The surface that this 71-residue minibinder covers on segregation and condensation protein B, from Alteromonadales, is built from several helices and their adjoining loops, and mixes hydrophobic side chains with charged ones.

Target sequence: MSSQKKQKLQINPDQLKQLIEASLFVLGKMVSIKSLKETVLVSFSVTRVKIKAAIEELQQDYQGRGVELVSVAGGYRFQTIEALSPYLQPLWQEKAAKYSRATLETLAVIAYRQPVTRGDIEFVRGVAVSSHTIKSLTDRQWIKTVGHKEVPGRPALYATTTDFLAYFGLERLADLPPLTDTESLEALFSNVNSSSDSNEETGSENTLNTEESTNE

Starting binder: GISYEGTVKLMDLYLEKVNPDKFKSLFKFMKKILEELKDYSDDEIIDEMIKVAESPPYLMLFVLTVLYQFR

Here is the predicted structure of the unmutated complex.
Amino acid sequence: MSSQKKQKLQINPDQLKQLIEASLFVLGKMVSIKSLKETVLVSFSVTRVKIKAAIEELQQDYQGRGVELVSVAGGYRFQTIEALSPYLQPLWQEKAAKYSRATLETLAVIAYRQPVTRGDIEFVRGVAVSSHTIKSLTDRQWIKTVGHKEVPGRPALYATTTDFLAYFGLERLADLPPLTDTESLEALFSNVNSSSDSNEETGSENTLNTEESTNE
Amino acid sequence: GISYEGTVKLMDLYLEKVNPDKFKSLFKFMKKILEELKDYSDDEIIDEMIKVAESPPYLMLFVLTVLYQFR
Repeated sequence: MSSQKKQKLQINPDQLKQLIEASLFVLGKMVSIKSLKETVLVSFSVTRVKIKAAIEELQQDYQGRGVELVSVAGGYRFQTIEALSPYLQPLWQEKAAKYSRATLETLAVIAYRQPVTRGDIEFVRGVAVSSHTIKSLTDRQWIKTVGHKEVPGRPALYATTTDFLAYFGLERLADLPPLTDTESLEALFSNVNSSSDSNEETGSENTLNTEESTNE
Repeated sequence: GISYEGTVKLMDLYLEKVNPDKFKSLFKFMKKILEELKDYSDDEIIDEMIKVAESPPYLMLFVLTVLYQFR
């Protein structure tokens, strides 16, 4: 109804690609198709199907280059290709480490065991978890409170966020790296670490017996 | 704790399962760094892995898995 009073501009596929490309470059972070439609594309008559097709063409255009367009957390962003990461490391080596081991251990417990209380985290880690650690993760917007456990004290329950997924390049939480079961892992370590004492064999992969797996 | 050899074997398993073609160069680079650290303590090895994995962030997923799996 109201659309007849307000004429939307037409955009051809090449112009659409250019505008999407520039938007992703300028923002430097994940952007959804919905966000593109509501901001940079608001004045144009364009469908989600055409936007996705333009994104897919951009992905193809960036093959073989130093950057790639990836789908993460239900949106899209540019990032450097993985193969260049070793050479790019010196660009960041001058910065102080942003994350303590304690913060990362706490984050790992939340990621794999969520929803969890601070007490649950302390149980798994075997050490107290400081409020500074929780605040650090909350301030980064990687975790949030998602409720309270129904026990005396009603402690907060923590879980990871969409910002966690976007930062770590995951489409969904189920894409976290799978855990290796303890029995299989112990068998693998017994073979590798014992070298001459144990004949236990892993059931999952071709392990290099006493050889290191760093040979390519 | 976690040993150098155990860490290397875990990387090989995750490289095969998670995305062998996408992360192969980065994991190869991390293995080379770990070779230089093979006589170091587990804590020192972990700290160096964290430094390497701070960029790009998706390598940090491997570090999170190691920290959780070997706690």

At the start, the binder's fourth helix lies against target Leu104, Ala108, Tyr112 and Phe168, its third meets target Arg101, and its second reaches target Pro86. All structures and outcomes here are model predictions, and experiments might show otherwise. Each mutant is made from, and compared with, the best design so far, called the parent.

The first mutant is p.Leu10Glu/p.Asp12Asn, in helix 1, where Leu10 grazes target Thr180 and Asp12 has no lasting contact. Of the two designs, the better predicted binder is the parent, which stays. The mutant cannot be placed reliably on the target, so contacts offer no explanation.

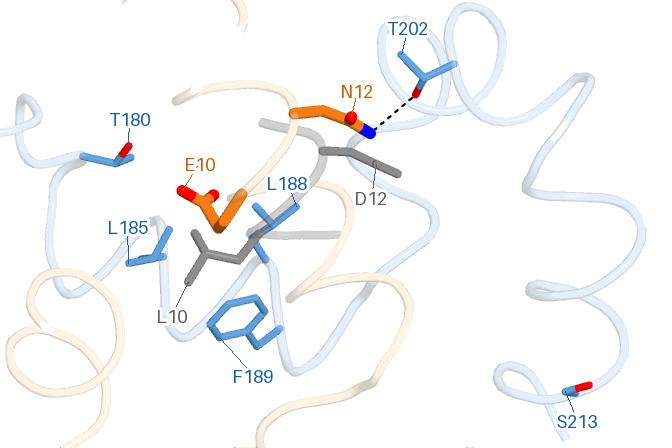
The p.Leu10Glu/p.Asp12Asn changes with target Thr180, Leu185, Leu188 and Phe189; old side chains are gray, new ones orange and target residues blue. In every panel, a dashed line is a polar contact in that particular model; the text goes by what most predictions agree on, which may be fewer bonds.

In p.Phe29Val/p.Arg71Pro, the outgoing Phe29 of helix 2 rests on target Pro86 and Gln89, while the terminal Arg71 hydrogen-bonds to the backbone of target Val124 and Arg125. Judged against the parent, the pair leaves predicted binding about the same and is not kept. Val29 retains only Pro86, and Pro71 loses touch. The binder shifts and gains contacts, including a hydrogen bond from its Tyr58 to target Ser85, which may offset the losses.

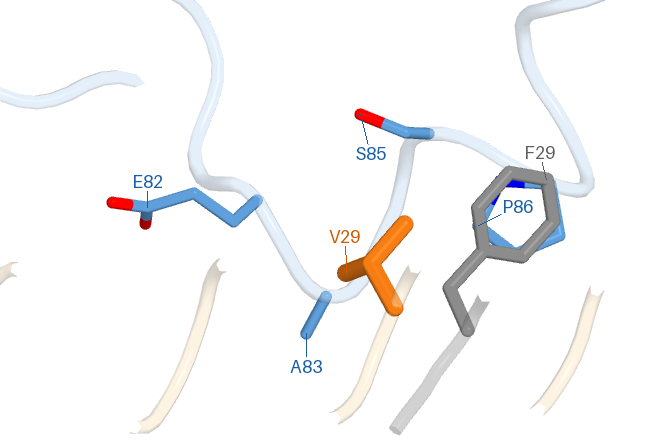
The p.Phe29Val change near target Ser85 and Pro86, with the old binder laid onto the new pose.

The mutant p.Gly6Lys/p.Phe23His alters a helix 1 glycine with no stable contact and a loop phenylalanine lying against target Glu82. It shows improved predicted binding and becomes the parent. In a shifted pose, Lys6 lies against target Phe189 and Val192, and His23 adds a hydrogen bond to Glu82. Lysine's long hydrocarbon stem may cover nonpolar surface, and histidine offers the carboxylate a polar partner; either could account for the gain.

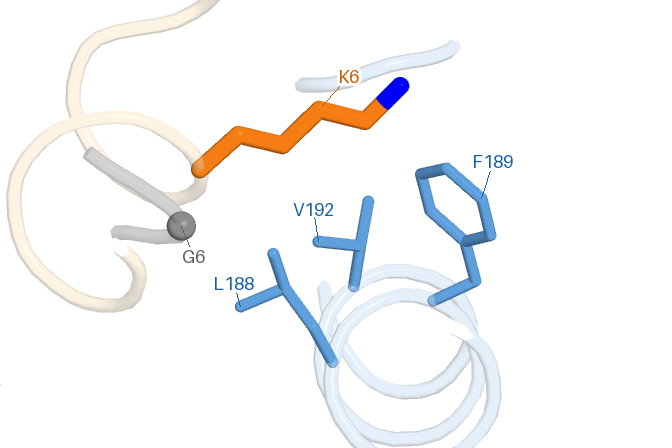
The p.Gly6Lys change with target Leu188, Phe189 and Val192.

Next, p.Val52Leu/p.Pro57Asp replaces Val52 in helix 3, which brushes target Gln89, and Pro57, which starts helix 4 against target Tyr167 and Phe168. Of the two, the parent is predicted to bind far better. No dependable pose emerges for the mutant. A carboxylate beside two aromatic rings could be costly, though neither change is tested alone.

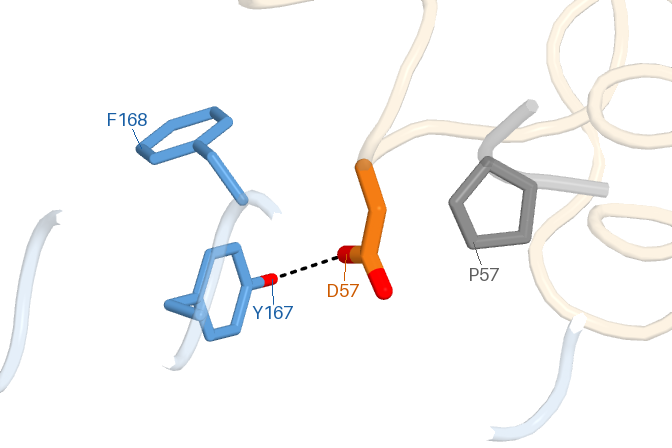
The p.Pro57Asp change with target Tyr167 and Phe168.

The mutant p.Leu13Glu/p.Asp42Glu/p.Ser55Asn spans three sites. Leu13 in helix 1 grazes target Thr180, Asp42 in helix 3 has no regular partner, and loop residue Ser55 touches target Trp92 while its backbone hydrogen-bonds to target Gln89. Against the parent, the set confers improved predicted binding and is carried forward. The pose shifts and Glu42 forms a salt bridge with target Arg101, while Glu13 stays marginal and Asn55 keeps serine's contacts. Glutamate's extra reach at position 42 is a plausible but unisolated cause.

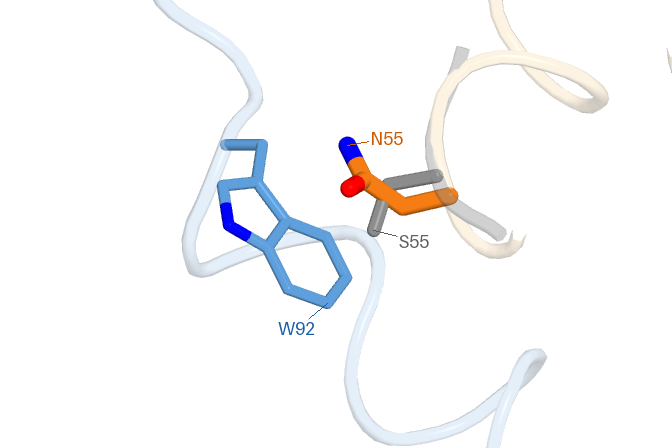
The p.Ser55Asn change with target Trp92.

In p.Phe29Asp/p.Glu42Asp/p.Asn55Ser, the old residues meet target Pro86 and Gln89, Arg101, and Gln89 and Trp92, respectively. This mutant shows reduced predicted binding and is dropped. Asp29 hardly reaches Pro86, Asp42 loses the salt bridge, and Ser55 only rests against Gln89. That fits a benefit from the longer acid at position 42, but losing the ring at 29 may matter as much.

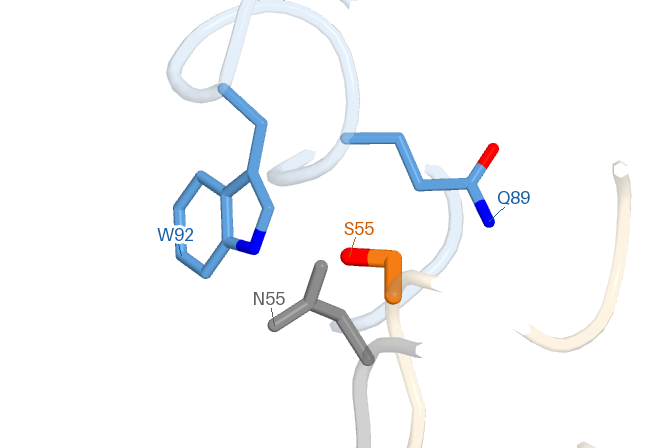
The p.Asn55Ser change with target Gln89 and Trp92.

The single change p.Leu67Gln replaces a helix 4 leucine set against target Arg101, Leu104 and Glu105. Of the two, the parent is by far the better predicted binder. Gln67 keeps only Glu105, suggesting that a polar amide cannot replace hydrophobic packing on this target helix.

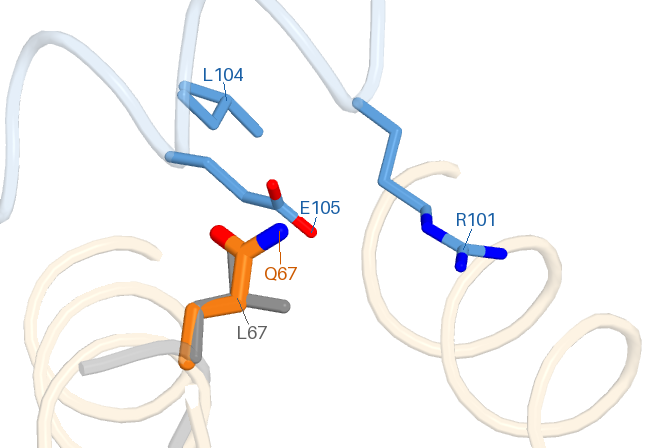
The p.Leu67Gln change with target Arg101, Leu104 and Glu105.

The mutant p.Lys6Ser/p.Glu13Leu/p.Leu26Tyr alters Lys6, which lies on target Phe189; Glu13, which skims target Thr180 and Leu188; and Leu26 in helix 2, which touches target Glu82. Judged against the parent, it confers diminished predicted binding and is set aside. Tyr26 adds a backbone hydrogen bond to Glu82 and Leu13 remains peripheral, but Ser6 loses contact, as does binder Glu5 with target Val192. Looser helix 1 packing may outweigh the new bond.

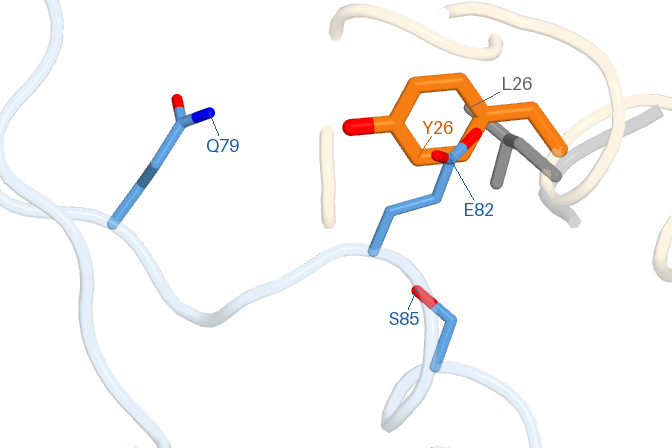
The p.Leu26Tyr change with target Gln79, Glu82 and Ser85.

Around the start of helix 4, p.Pro56Met/p.Tyr58Phe replaces two lightly engaged residues: Pro56 beside target Ser85, and Tyr58 beside target Glu82, Phe168 and Gly169. The mutant shows improved modelled binding and becomes the parent. Met56 spreads across target Ser85, Pro86 and Gln89, whereas Phe58 only grazes Glu82. The flexible methionine probably covers surface that proline cannot reach, although removing the tyrosine hydroxyl may contribute.

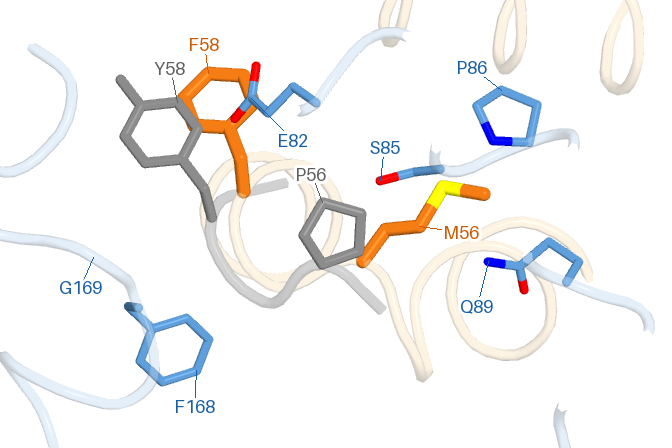
The p.Pro56Met/p.Tyr58Phe changes with target Glu82, Ser85, Pro86, Gln89 and Phe168.

In p.Lys6Glu/p.Met60Arg/p.Leu67Val, Lys6 begins against target Phe189 and Val192, Met60 in helix 4 against target Tyr99, Leu104 and Phe168, and Leu67 against target Leu104 and Glu105. The better predicted binder of the two is the parent. The pose shifts, Glu6 disengages, and Val67 keeps leucine's partners. Arg60 hydrogen-bonds to the backbone of target Tyr167 but leaves Tyr99 and Leu104. A charge may suit that hydrophobic site poorly, though all three changes could share the cost.

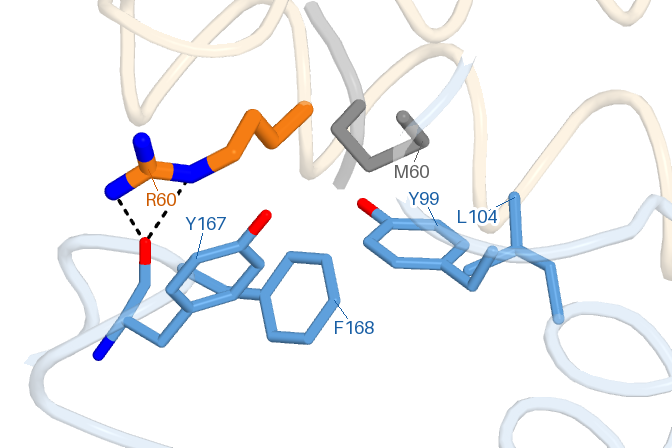
The p.Met60Arg change with target Tyr99, Leu104, Tyr167 and Phe168.

The change p.Leu67Trp again replaces the leucine lying on target Leu104 and Glu105. Against the parent, it confers improved predicted binding and is carried forward. Trp67 covers target Glu105, Ala108 and Val109 and hydrogen-bonds to Glu105. The indole seems to suit this spot by combining a broad nonpolar face with a hydrogen-bond donor. Meanwhile, binder Asp47 replaces Glu42 in pairing with target Arg101.

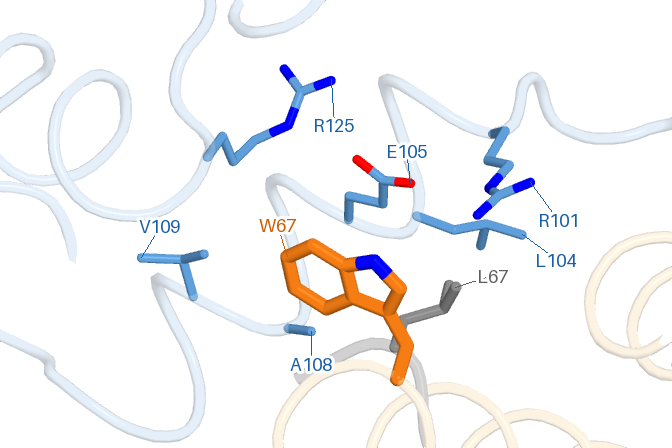
The p.Leu67Trp change with target Leu104, Glu105, Ala108 and Val109.

The mutant p.Trp67Asn/p.Arg71Phe replaces that tryptophan along with Arg71, which now touches target Val124 and lies near the like-charged target Arg113. It shows reduced predicted binding, so the parent stays. Asn67 keeps the hydrogen bond but none of the packing, while Phe71 settles on target Glu105, Val109 and Val124. The hydrogen bond alone appears insufficient at position 67.

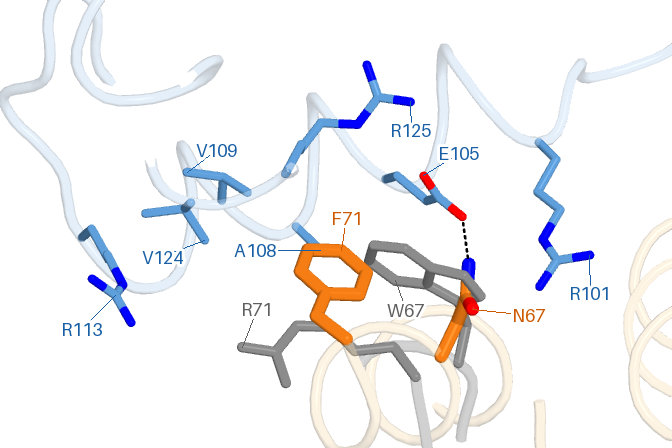
The p.Trp67Asn/p.Arg71Phe changes with target Glu105, Ala108, Val109, Arg113 and Val124.

In p.Lys22Tyr/p.Ile46Asp, the outgoing loop residue Lys22 brushes target Glu82, and Ile46 in helix 3 leans on target Arg101. Of the two, the parent is expected to bind far better. Tyr22 has no persistent contact, while Asp46 stays against Arg101 and adds a salt bridge. These contacts do not explain the drop; crowding another acid among binder Glu42, Asp43 and Asp47 is one possibility.

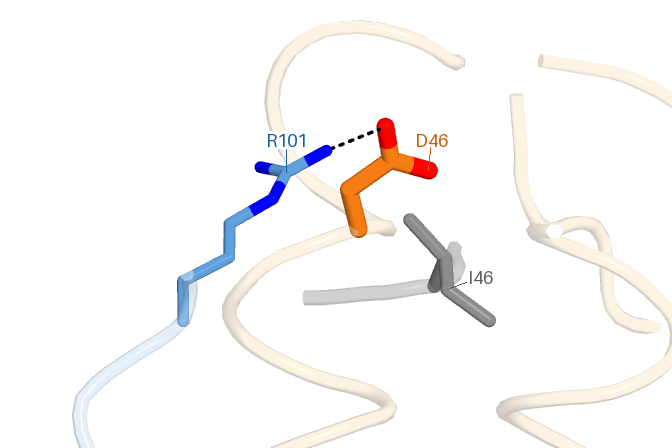
The p.Ile46Asp change with target Arg101.

The pair p.Phe58Val/p.Arg71Pro alters Phe58, now resting on target Pro177, and Arg71, against target Val124. Judged against the parent, it confers greatly diminished predicted binding and is dropped. Both contacts go, as does the hydrogen bond from binder Trp67 to target Glu105. Since Pro71 is tolerated in the earlier pairing, suspicion falls on losing the ring at 58, though the parents differ.

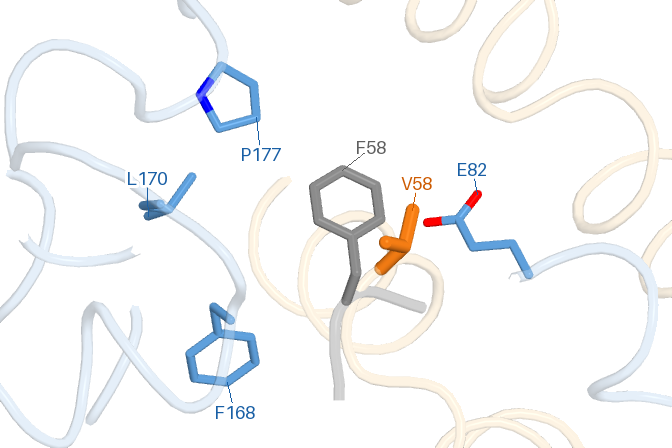
The p.Phe58Val change with target Glu82, Phe168, Leu170 and Pro177.

The change p.Pro57Trp replaces the proline seated against target Tyr167 and Phe168. This mutant shows greatly reduced predicted binding, and the parent stays. Trp57 touches both rings, and only binder Leu61's contact with target Leu176 disappears, so contacts explain little. Proline's compact shape, or its suitability at the start of a helix, may be what matters.

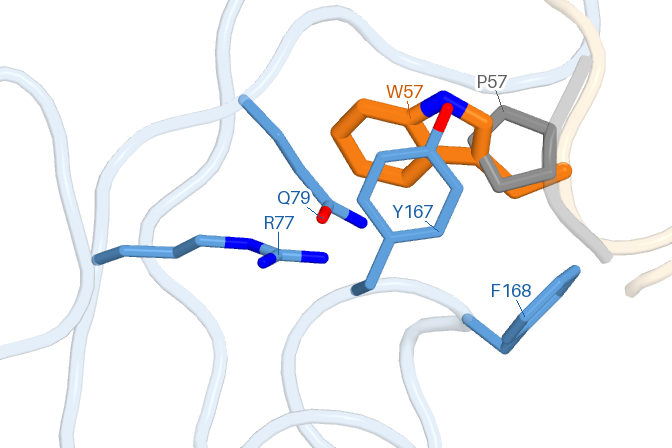
The p.Pro57Trp change with target Arg77, Gln79, Tyr167 and Phe168.

The best design overall carries p.Gly6Lys/p.Leu13Glu/p.Phe23His/p.Asp42Glu/p.Ser55Asn/p.Pro56Met/p.Tyr58Phe/p.Leu67Trp. It is predicted to bind far better than the start, with a confidently modelled interface.

Final binder: GISYEKTVKLMDEYLEKVNPDKHKSLFKFMKKILEELKDYSEDEIIDEMIKVAENMPFLMLFVLTVWYQFR

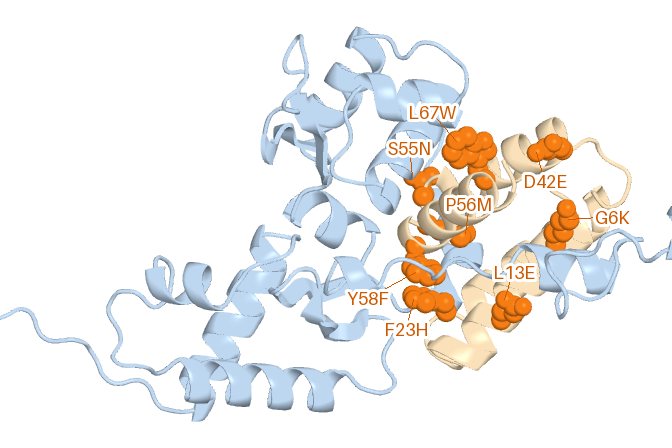
The whole final complex, with the target pale blue, the binder pale orange and side chains that differ from the start as orange spheres.

The predictions favor an interface carried by a largely hydrophobic helix 4. Binder Met60, Leu61 and Leu64 cover the patch around target Leu104 and Phe168, while binder Thr65 and Tyr68 hydrogen-bond to target Tyr112 and Arg113; of these five, only Met60 is varied here. The clearest preferences, from single changes, are proline over tryptophan at binder position 57, and tryptophan over leucine over glutamine at 67.

Combined changes suggest, less firmly, that the binder benefits from methionine at 56, phenylalanine at 58, lysine at 6 and a hydrogen-bond donor at 23 for target Glu82. Target Arg101 appears best met by helix 3 acids around a nonpolar position 46. The things to avoid are amides at 67, bulk at 57 and, more tentatively, charges at 46, 57 or 60: in these models, an added hydrogen bond or salt bridge seldom repays the loss of a well-packed hydrophobic side chain.